The target is proline dehydrogenase from Bacillales, possibly one domain of it.

Target sequence: MNDSLSELAFADALKSVARHIQLKQYVQQSAELYPILLRAAQRFVTGDVLEQGLLCRDLLNTKGYRTSLEYIGENTLTETECTRAFLEFSRLIEASSNGRPGTRVSLDLSHIGLSVDEDLAYRHLHGLAGEAEKAGLELVISMEESAKTDAILALHRKISVRFTNVGITLQAQLPRTLEDLERILTYRSGTIRIVKGAYQEQEGDYIPRSEALTSRYIQLVDLCIQAGRQVSVATHDETILRHITSNETYRESAVEIEMLYGIRPDLSRQLKDDGFPTRIYLTYGEEWFLYLCHRIAEYPPNIYDAVTRSILGGTDTIKQY

Starting binder, a 63-residue minibinder and the first baseline: MSEITKERIKKFNKEEREIWIKFHEGLYLQFATNYDKMDDEQKKEADIVMKNIEEVLEELRKQ

The predicted pose of the binder on its target:
């Protein structure tokens, strides 16, 4: 698209706004911006309260999709707010305990304590893992910026001594991920979710978007399958998806495809109708603006059109599935 | 534009003001670029939104 550099500049401005506490508060308190941007966010977010997330989950389950559900947040900087997030995740797990098949919970460790204190994050993770185990649910820890990778993997290994229902997300773009995966495969855990990684990884040493990244992604998936592990192929990359869905080995393995809510619902429907296990990643919460900014920045095709329609009261996203 | 919004804009430093100018310019462009695709009801809402954005940009650019 000829406007890709203009789109990237706007996306950078959105990221700057989302990361500044003072600027974020401006949106939250603006009678002019809040309702417009919330409508845009609902293209990609179920809403700002738990009940909206649960409703969307139930509708997608009846249409044949699996779901992940996350209370939105990251880089929470006070113990009080991390405890509030912990309590909200506890409510989410409790609301899911009625044997809802194909549901799981996803979270950032920095939402529940990692940006404050590793021991705080671990205590919260331990509590949530226990609640999820009793409810028959899996938790999946999301990836975050690469500076946190060591801490995240350490906590995942630690929790996996007691609980096997806690999964992990790995980003294929980091050279370290192959070795990290090999270590994870030495102990029991939950699902391994594989993503390419975010454009904003700028530490220098990463595999750029390329055939090499595609090959590394598939290599990671293959290692999980060879080890008999559940793997979530979490990408919208059609080259990877065609490779996965056209090969009987993957169809006969514990592989699923995980897609973000509101991104390519047509593709998700196609995959589900073709009989491939398909999971939709759902989010809710008051931090919807942060999530909106990330989605606009990360998914260039049709983002302008989707945002504009959502701002002006456009298409009901759920009906596209 | 609300009086609360106007007072908050006055408190932004240069960097914050520049970020908000880019944000509002980008948002305006989204509405402007897609205006001809809108139906009449959408255009009425877009007109209100674009006017609000213009007022905020005027305030941001005063400094």
């Amino acid at each position: 698209m000829n406007d890709s550099l203009s789109e990237l500049a706007f996306a950078d401005a959105l990221k700057s706004v989302a990361r500044h506490i003072q600027l974020k508060q401006y949106v939250q308190q603006s009678a002019e911006l809040y309702p417009i941007l919330l409508r845009a966010a609902q293209r990609f977010v179920t809403g700002d309260v738990l009940e909206q997330g649960l409703l969307c989950r139930d509708l997608l389950n009846t249409k044949g999709y699996r779901t992940s559900l996350e209370y939105i947040g990251e880089n929470t900087l006070t113990e009080t707010e991390c405890t509030r997030a912990f309590l909200e995740f506890s409510r989410l797990i409790e609301a899911s305990s009625n044997g809802r098949p194909g549901t799981r919970v996803s979270l950032d460790l920095s939402h529940i304590g990692l940006s404050v204190d590793e021991d705080l994050a671990y205590r919260h993770l331990h509590g949530l893992a226990g609640e999820a185990e009793k409810a028959g649910l899996e938790l999946v820890i999301s990836m975050e910026e690469s500076a946190k990778t060591d801490a995240i993997l350490a906590l995942h290994r630690k929790i996996s001594v007691r609980f096997t229902n806690v999964g992990i997300t790995l980003q294929a773009q980091l050279p370290r991920t192959l070795e990290d995966l090999e270590r994870i495969l030495t102990y029991r855990s939950g699902t391994i979710r594989i993503v390419k990684g975010a454009y904003q990884e700028q530490e220098g040493d990463y595999i750029p978007r390329s055939e090499a990244l595609t090959s590394r992604y598939i290599q990671l998936v293959d290692l999980c399958i060879q080890a008999g592990r559940q793997v979530s192929v979490a990408t919208h990359d059609e080259t990877i998806l065609r490779h996965i869905t056209s090969n009987e080995t993957y169809r006969e393995s514990a592989v699923e495809i995980e897609m973000l809510y509101g991104i390519r619902p047509d593709l998700s429907r196609q995959l589900k109708d073709d009989g491939f296990p398909t999971r939709i990643y759902l989010t809710y919460g008051e931090e919807w603006f942060l999530y909106l900014c990330h989605r606009i920045a990360e998914y260039p095709p049709n983002i302008y059109d989707a945002v504009t329609r959502s701002i002006l009261g456009g298409t009901d996203t759920i009906k596209q599935y | 534009m609300s009086e609360i919004t106007k007072e908050r804009i006055k408190k932004f430093n240069k960097e914050e003001r520049e970020i908000w100018i880019k944000f509002h310019e980008g948002l305006y462009l989204q509405f402007a670029t897609n205006y001809d695709k809108m139906d009449d009801e959408q255009k009425k809402e877009a007109d209100i939104v674009m006017k609000n954005i213009e007022e905020v940009l005027e305030e941001l650019r005063k400094q």

All structures and outcomes here are computed, not measured: each effect on binding is a prediction, taken from how a structure prediction model scored the interface.

## Design 1

This design combined Q30D, Q42F and E45K. In the baseline, Q30 on the binder's second helix made light contact with the target's F10, Y304 and T308. Q42, on the third helix, grazed the target's L312, and E45, further along that helix, formed a salt bridge with the target's R39.

The design was far inferior by the score, so the baseline stood. The model could not place the variant with confidence, which leaves no new contacts to read. One likely factor is E45K, which swaps a negative partner for R39 for a positive charge that should repel it, though the three changes were not separated.

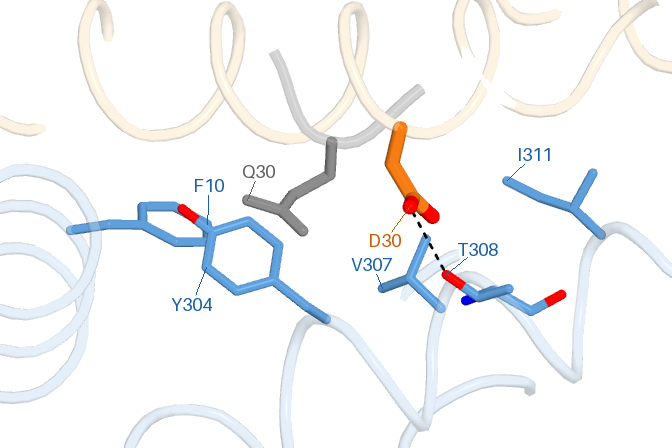
Close-up of Q30D, with the old side chain in gray, the new one in orange and the target's F10, Y304, V307, T308 and I311 in blue. In every panel, a dashed line is a polar contact in that particular model; the text follows the consensus of the predictions, so the two can differ.

## Design 2

The changes were E16D, Q30L and T33K, all on the second helix. E16 packed against the target's L23, Q30 lightly touched F10, Y304 and T308, and T33 had no steady contact with the target.

Predicted affinity was essentially unchanged, and the baseline was kept. The binder shifted in its modelled pose. L30 now packed against the target's Y304 and V307, K33 brushed Y304, and D16 kept only light contact with Q22 and L23. Elsewhere, H24 gained packing on Y26, F31 on I36 and N34 on L312, while S2 and T5 lost their hydrogen bonds to E32. Gains and losses may simply have offset each other.

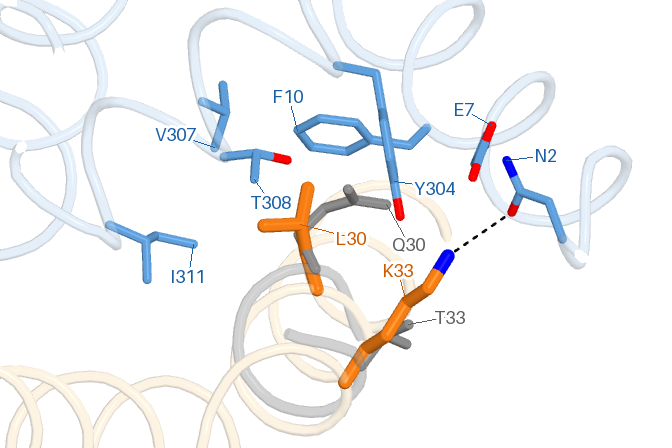
Close-up of Q30L and T33K, with the target's N2, E7, F10, Y304, V307, T308 and I311.

## Design 3

Here I19M, F23Y and M38W were made together. I19 and F23 sit on the second helix: I19 packed on the target's S16 and L23, while F23 reached into a nonpolar group made of F10, L14, V17, L33 and L37. M38, in the loop after that helix, packed on L312.

The predicted effect was strongly negative, and the baseline did not change. No confident placement came back, so the new contacts are unknown. F23Y probably contributed, since it adds a polar hydroxyl to a side chain surrounded by nonpolar ones.

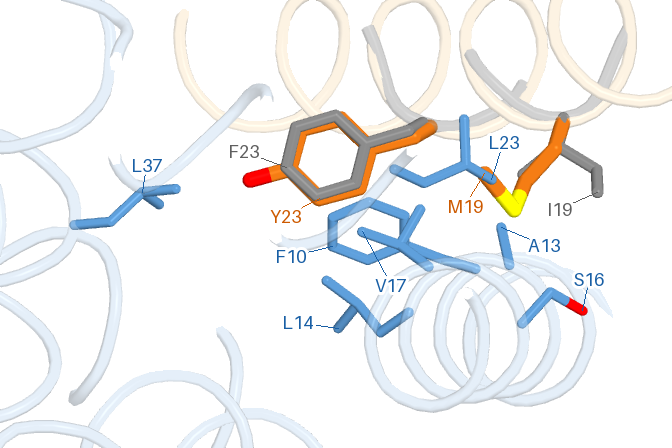
Close-up of I19M and F23Y, laid onto the baseline's pose, with the target's F10, A13, L14, S16, V17, L23 and L37.

## Design 4

This design carried I9F, E15D and L27F. I9, on the first helix, lightly touched the target's Y26. E15, at the start of the second helix, came near H20, and L27, further along, made light contact with F10, L33 and I311.

It ranked about level with the baseline, which stayed in place. F27 packed on the target's F10 and I303, but F9 and D15 had no steady contact. The new aromatic packing was perhaps too local to matter, and the contacts given up had been slight.

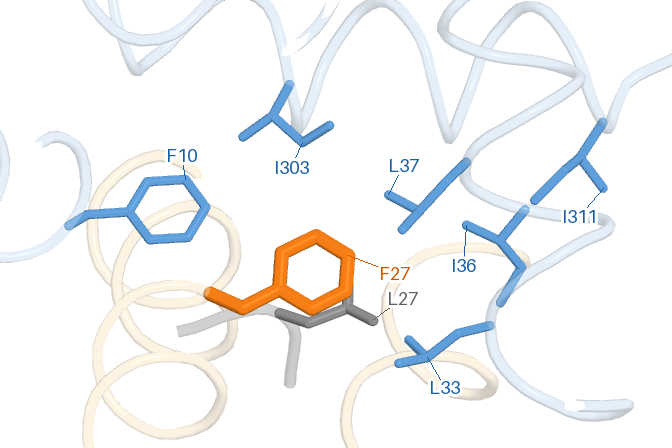
Close-up of L27F, with the target's F10, L33, I36, L37, I303 and I311.

## Design 5

The changes were R8M, I9Y and A46S. On the first helix, R8 packed on the target's Y26 and hydrogen-bonded to Q29, while I9 only grazed Y26. A46, on the third helix, lightly touched L312.

By the score there was little to separate this design from the baseline, which was retained. M8 still packed on Y26 but had no hydrogen bond to Q29; Y9 and S46 made no steady contact. The hydrogen bonds from S2 and T5 to E32 also disappeared. The packing kept on Y26 may have helped to hold the prediction level despite these losses.

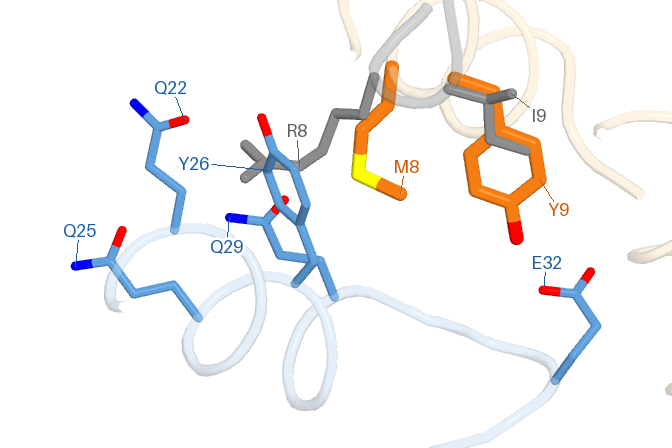
Close-up of R8M and I9Y, with the target's Q22, Q25, Y26, Q29 and E32.

## Design 6

M1R, K22A and E45R were combined. M1, at the very start of the binder, lightly touched the target's E32. K22, on the second helix, brushed A13, and E45 held its salt bridge with R39.

Predicted affinity decreased sharply, leaving the baseline as it was. The model gave no reliable placement. As with E45K, the likeliest reason is charge: E45R sets arginine against arginine where there had been an attractive pair. M1R and K22A cannot be ruled out as contributors.

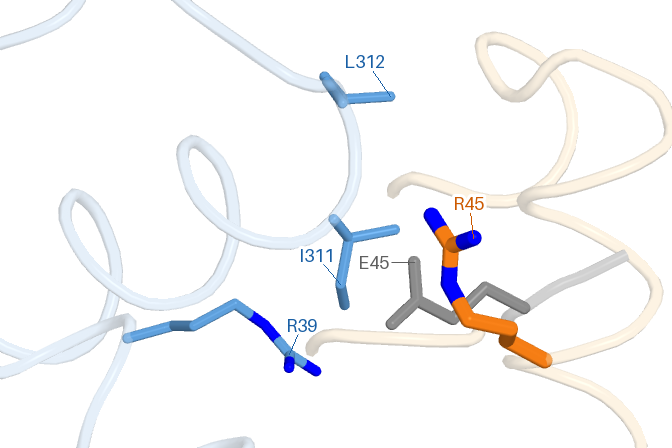
Close-up of E45R, with the target's R39, I311 and L312.

## Design 7

This design had I9Q, F23K and N34R. I9 lightly touched the target's Y26, F23 packed among F10, L14, V17, L33 and L37, and N34, near the end of the second helix, made light contact with D305 and T308.

It ranked far lower, and none of its changes were carried forward. Again the pose was too uncertain to give contacts. F23K is a plausible cause, because it would bring a positive charge into nonpolar surroundings that offer it no obvious partner.

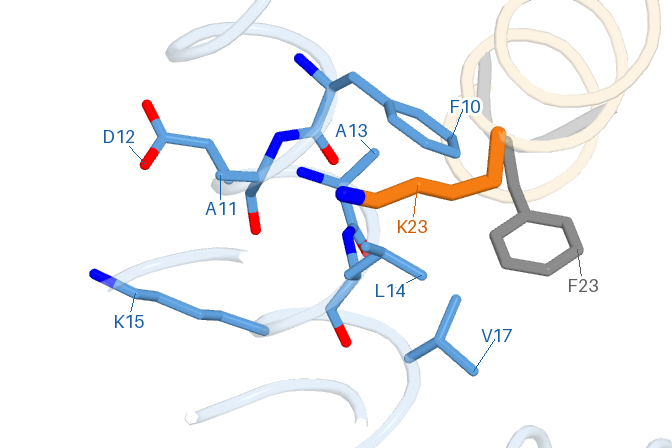
Close-up of F23K, laid onto the baseline's pose, with the target's F10, A11, D12, A13, L14, K15 and V17.

## Design 8

I9M, N34S and A46K were introduced together. All three old residues made only light contacts: I9 with the target's Y26, N34 with D305 and T308, and A46 with L312.

The design was far inferior by the score, and the baseline remained. The model did not settle on a confident placement. The contacts do not explain so large a drop, because nothing substantial was removed and the three changes were not isolated.

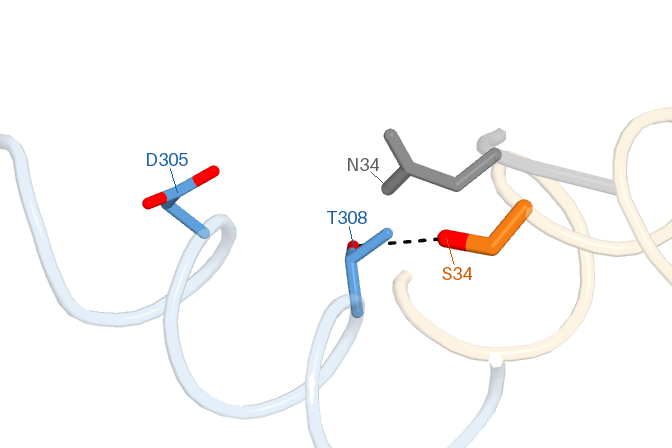
Close-up of N34S, with the target's D305 and T308.

## Design 9

The changes were E16P, L27D and V56T. E16 packed on the target's L23, L27 lightly touched F10, L33 and I311, and V56, on the third helix, grazed Y26.

The predicted effect was strongly negative, so the baseline was unchanged. No trustworthy pose was obtained. L27D probably hurt, since it puts a negative charge beside nonpolar residues; L27F, which stayed nonpolar, had appeared in a design that held level.

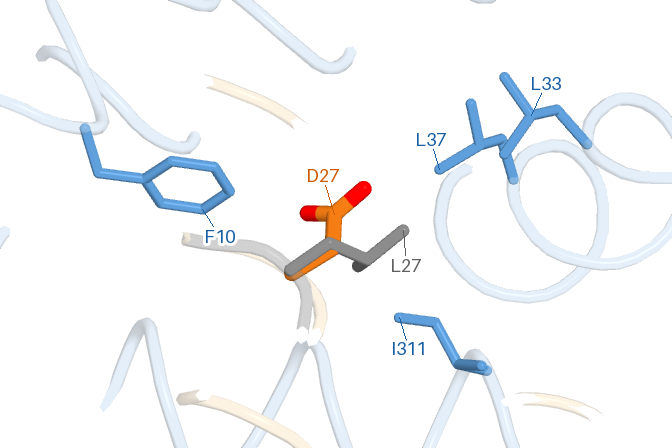
Close-up of L27D, laid onto the baseline's pose, with the target's F10, L33, L37 and I311.

## Design 10

This design joined M1F, R8E and A46H. M1 lightly touched the target's E32, R8 packed on Y26 and hydrogen-bonded to Q29, and A46 grazed L312.

Predicted affinity fell a long way, and the baseline was kept. The interface could not be modelled with confidence. R8E reverses the charge at a position in clear contact with the target, which may have contributed, but nothing in the modelled contacts singles it out.

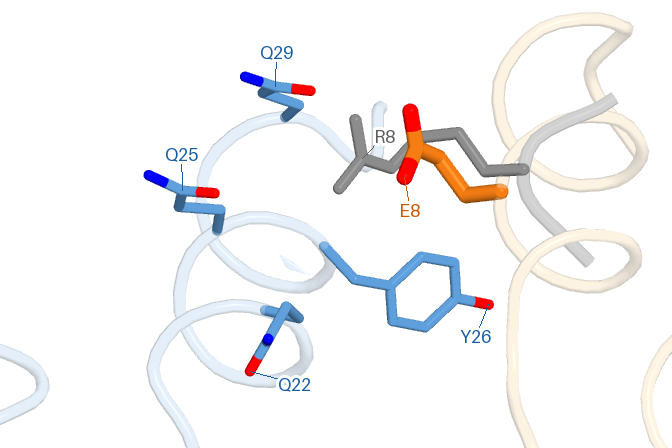
Close-up of R8E, with the target's Q22, Q25, Y26 and Q29.

## Design 11

G26P, Q30K and T33S all fell on the second helix. G26 lightly touched the target's F10, Q30 made light contact with F10, Y304 and T308, and T33 had no steady contact.

The design ranked far below the baseline, which stood. There was no confident pose to interpret. Q30K may be part of the reason: like Q30D, it places a charge near the target's F10. The effect of G26P cannot be judged from this design alone.

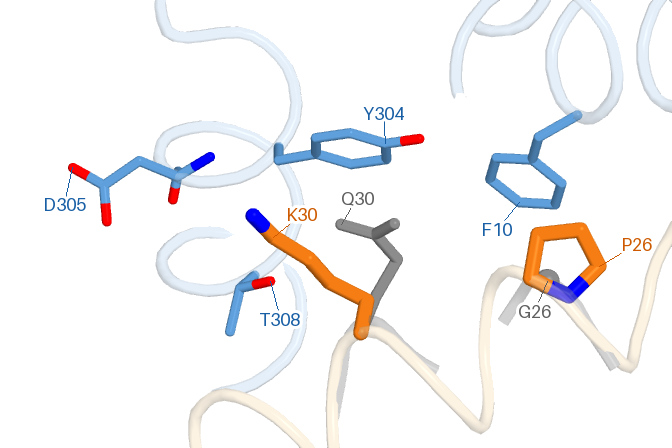
Close-up of G26P and Q30K, laid onto the baseline's pose, with the target's F10, Y304, D305 and T308.

## Design 12

Here G26P came with Q30L and Q42R. The baseline residues were G26, lightly touching the target's F10; Q30, near F10, Y304 and T308; and Q42, grazing L312.

This design was far superior by the score and became the new baseline, carrying all three changes forward. P26 packed on F10 and A13, and L30 on F10, Y304, V307 and I311. R42 packed on L312 and G313, despite lying close to the like-charged R39. The pose shifted: I19 gained packing on H20, W20 on Q22 and F23 on L23, while F12 lost Y26 and S2 and T5 lost their hydrogen bonds to E32. The broader nonpolar contact from L30 probably helped, but Q30L had brought no gain in design 2, so the credit belongs to the set.

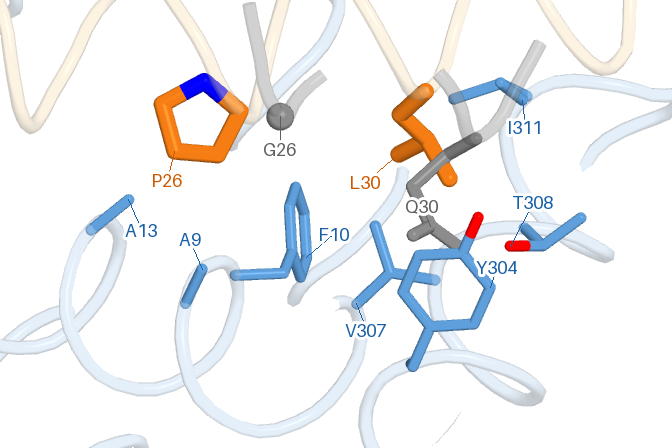
Close-up of G26P and Q30L, with the target's A9, F10, A13, Y304, V307, T308 and I311.

## Design 13

To the new baseline were added E16R, T33K and N52H. E16 now only grazed the target's Q22, T33 still had no steady contact, and N52, on the third helix, hydrogen-bonded to Y26.

Predicted affinity increased again, and the design replaced the baseline with all three changes included. R16 hydrogen-bonded to Q22. K33 formed a salt bridge with D3 and a hydrogen bond to Y304. H52 kept the bond to Y26 and also packed on E32 and L33, while I53 gained packing on L33. The opposite charges of K33 and D3 offer a likely reason, though the changes were not separated.

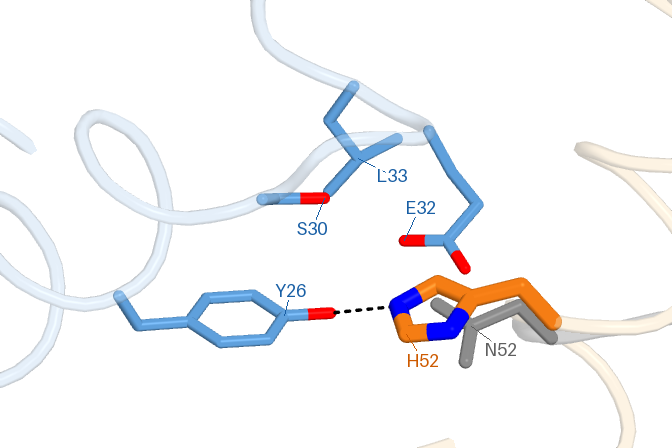
Close-up of N52H, with the target's Y26, S30, E32 and L33.

## Design 14

R16W, F23M and E45T were made together. R16 hydrogen-bonded to the target's Q22, F23 packed on A13, V17, L23 and V27, and E45 packed on I36 while keeping its salt bridge with R39.

The design ranked far lower, so the baseline held. Its placement was not confident. E45T removes the charge that paired with R39, a probable cost that also fits the results with lysine and arginine at this position. F23M and R16W may have added to it.

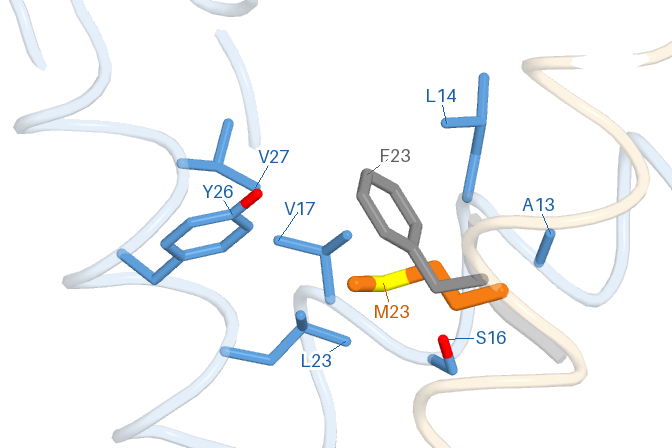
Close-up of F23M, laid onto the baseline's pose, with the target's A13, L14, S16, V17, L23, Y26 and V27.

## Design 15

The changes were I19W, H24F and V49A. I19 packed on the target's H20, and H24, a little further along the second helix, both packed on and hydrogen-bonded to Y26. V49, on the third helix, packed on E32.

The predicted effect was strongly negative, and the baseline was kept. This time there were contacts to read. W19 packed on S16 and H20, and F24 on L23, Y26 and L33, but A49 only lightly touched E32, L33 and I36. R42 gained packing on G313 and I48 on E32. Phenylalanine cannot replace histidine's hydrogen bond to Y26, yet that loss hardly seems enough to explain the size of the drop.

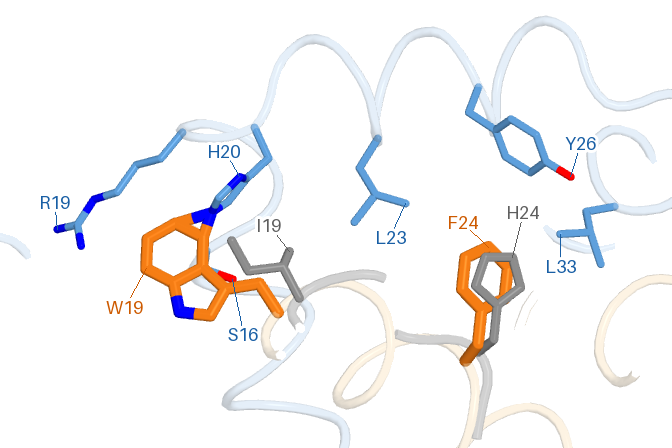
Close-up of I19W and H24F, with the target's S16, R19, H20, L23, Y26 and L33.

## Design 16

This design combined K37V, R42W and V49N. K37, at the end of the second helix, lightly touched the target's L312. R42 packed on L312 with the like-charged R39 nearby, and V49 packed on E32.

It was far inferior by the score, and the baseline did not move. The model found no confident pose. The contacts do not say which change was responsible. Removing the like charge near R39 did not rescue the design, and Q42F, another aromatic at that position, had also appeared in a poor one.

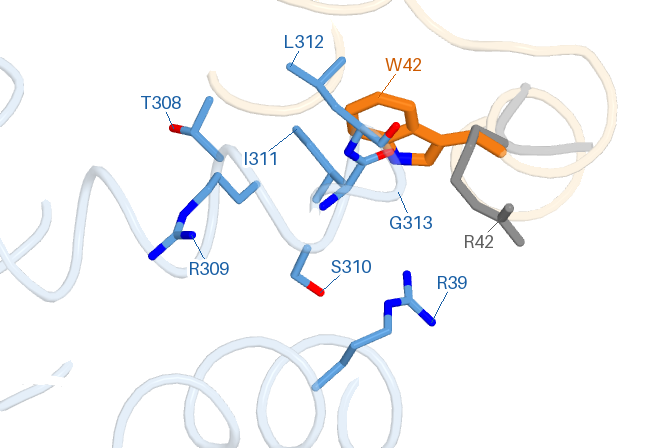
Close-up of R42W, laid onto the baseline's pose, with the target's R39, T308, R309, S310, I311, L312 and G313.

## Design 17

I19D, F23M and H24V all changed the second helix. I19 packed on the target's H20, F23 on A13, V17, L23 and V27, and H24 packed on and hydrogen-bonded to Y26.

Predicted affinity dropped steeply, and the baseline stayed. D19 only grazed H20, M23 packed on V17, H20 and L23, and V24 had no steady contact. W20 lost its packing on Y26, F31 on I36 and V49 on E32, while E45 packed on R39 and I48 on E32 and I36. Losing histidine's hydrogen bond to Y26 is a plausible contributor, as valine cannot form one through its side chain.

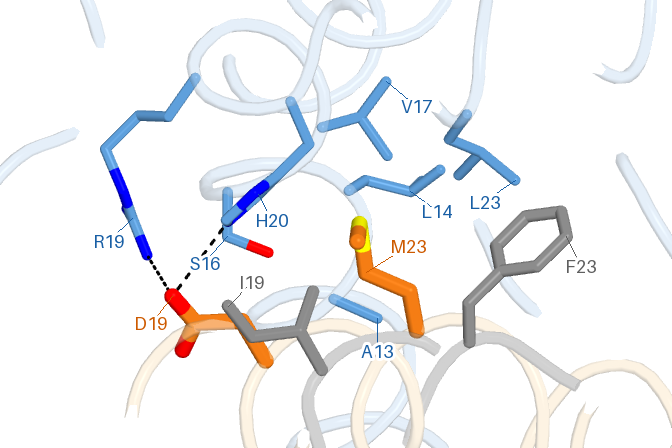
Close-up of I19D and F23M, with the target's A13, L14, S16, V17, R19, H20 and L23.

## The overall best

Design 13 was the best by prediction, far ahead of the starting binder. It carries G26P, Q30L, Q42R, E16R, T33K and N52H.

Best design: MSEITKERIKKFNKERREIWIKFHEPLYLLFAKNYDKMDDERKKEADIVMKHIEEVLEELRKQ

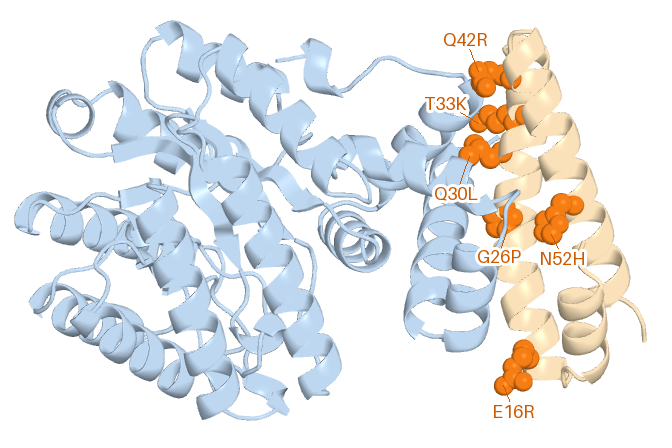
The whole complex, with the target in pale blue, the binder in pale orange and the side chains that differ from the start as orange spheres.

## What this target wants from a binder

The predictions favor a second helix that presents a nonpolar face to the target. At position 23, phenylalanine is the safest choice: every design with tyrosine, lysine or methionine there fell far behind, always alongside other changes. Position 30 suits leucine, which packs near the target's F10, Y304, V307 and I311, while designs with aspartate or lysine did badly. Leucine was neutral in one set and part of a large gain in another, so its benefit seems to depend on its companions. Proline at 26 likewise appeared in both a poor design and a much better one. Position 27 should probably stay nonpolar.

Polar groups are favored where they have a partner. Glutamate at 45 pairs with the target's R39, and lysine, arginine and threonine there all came with steep losses. Lysine at 33 can pair with the target's D3, though it brought no gain in a design where that contact was absent. Histidine at 24 is worth keeping for its contact with Y26, and histidine at 52 came with an improvement. Arginine at 42 was tolerated close to R39, whereas aromatics there appeared only in poor designs.

The main things to avoid are charges placed among nonpolar target residues and the loss of E45's negative charge. The changes always came in threes, so these remain predicted tendencies, not proven effects of single residues.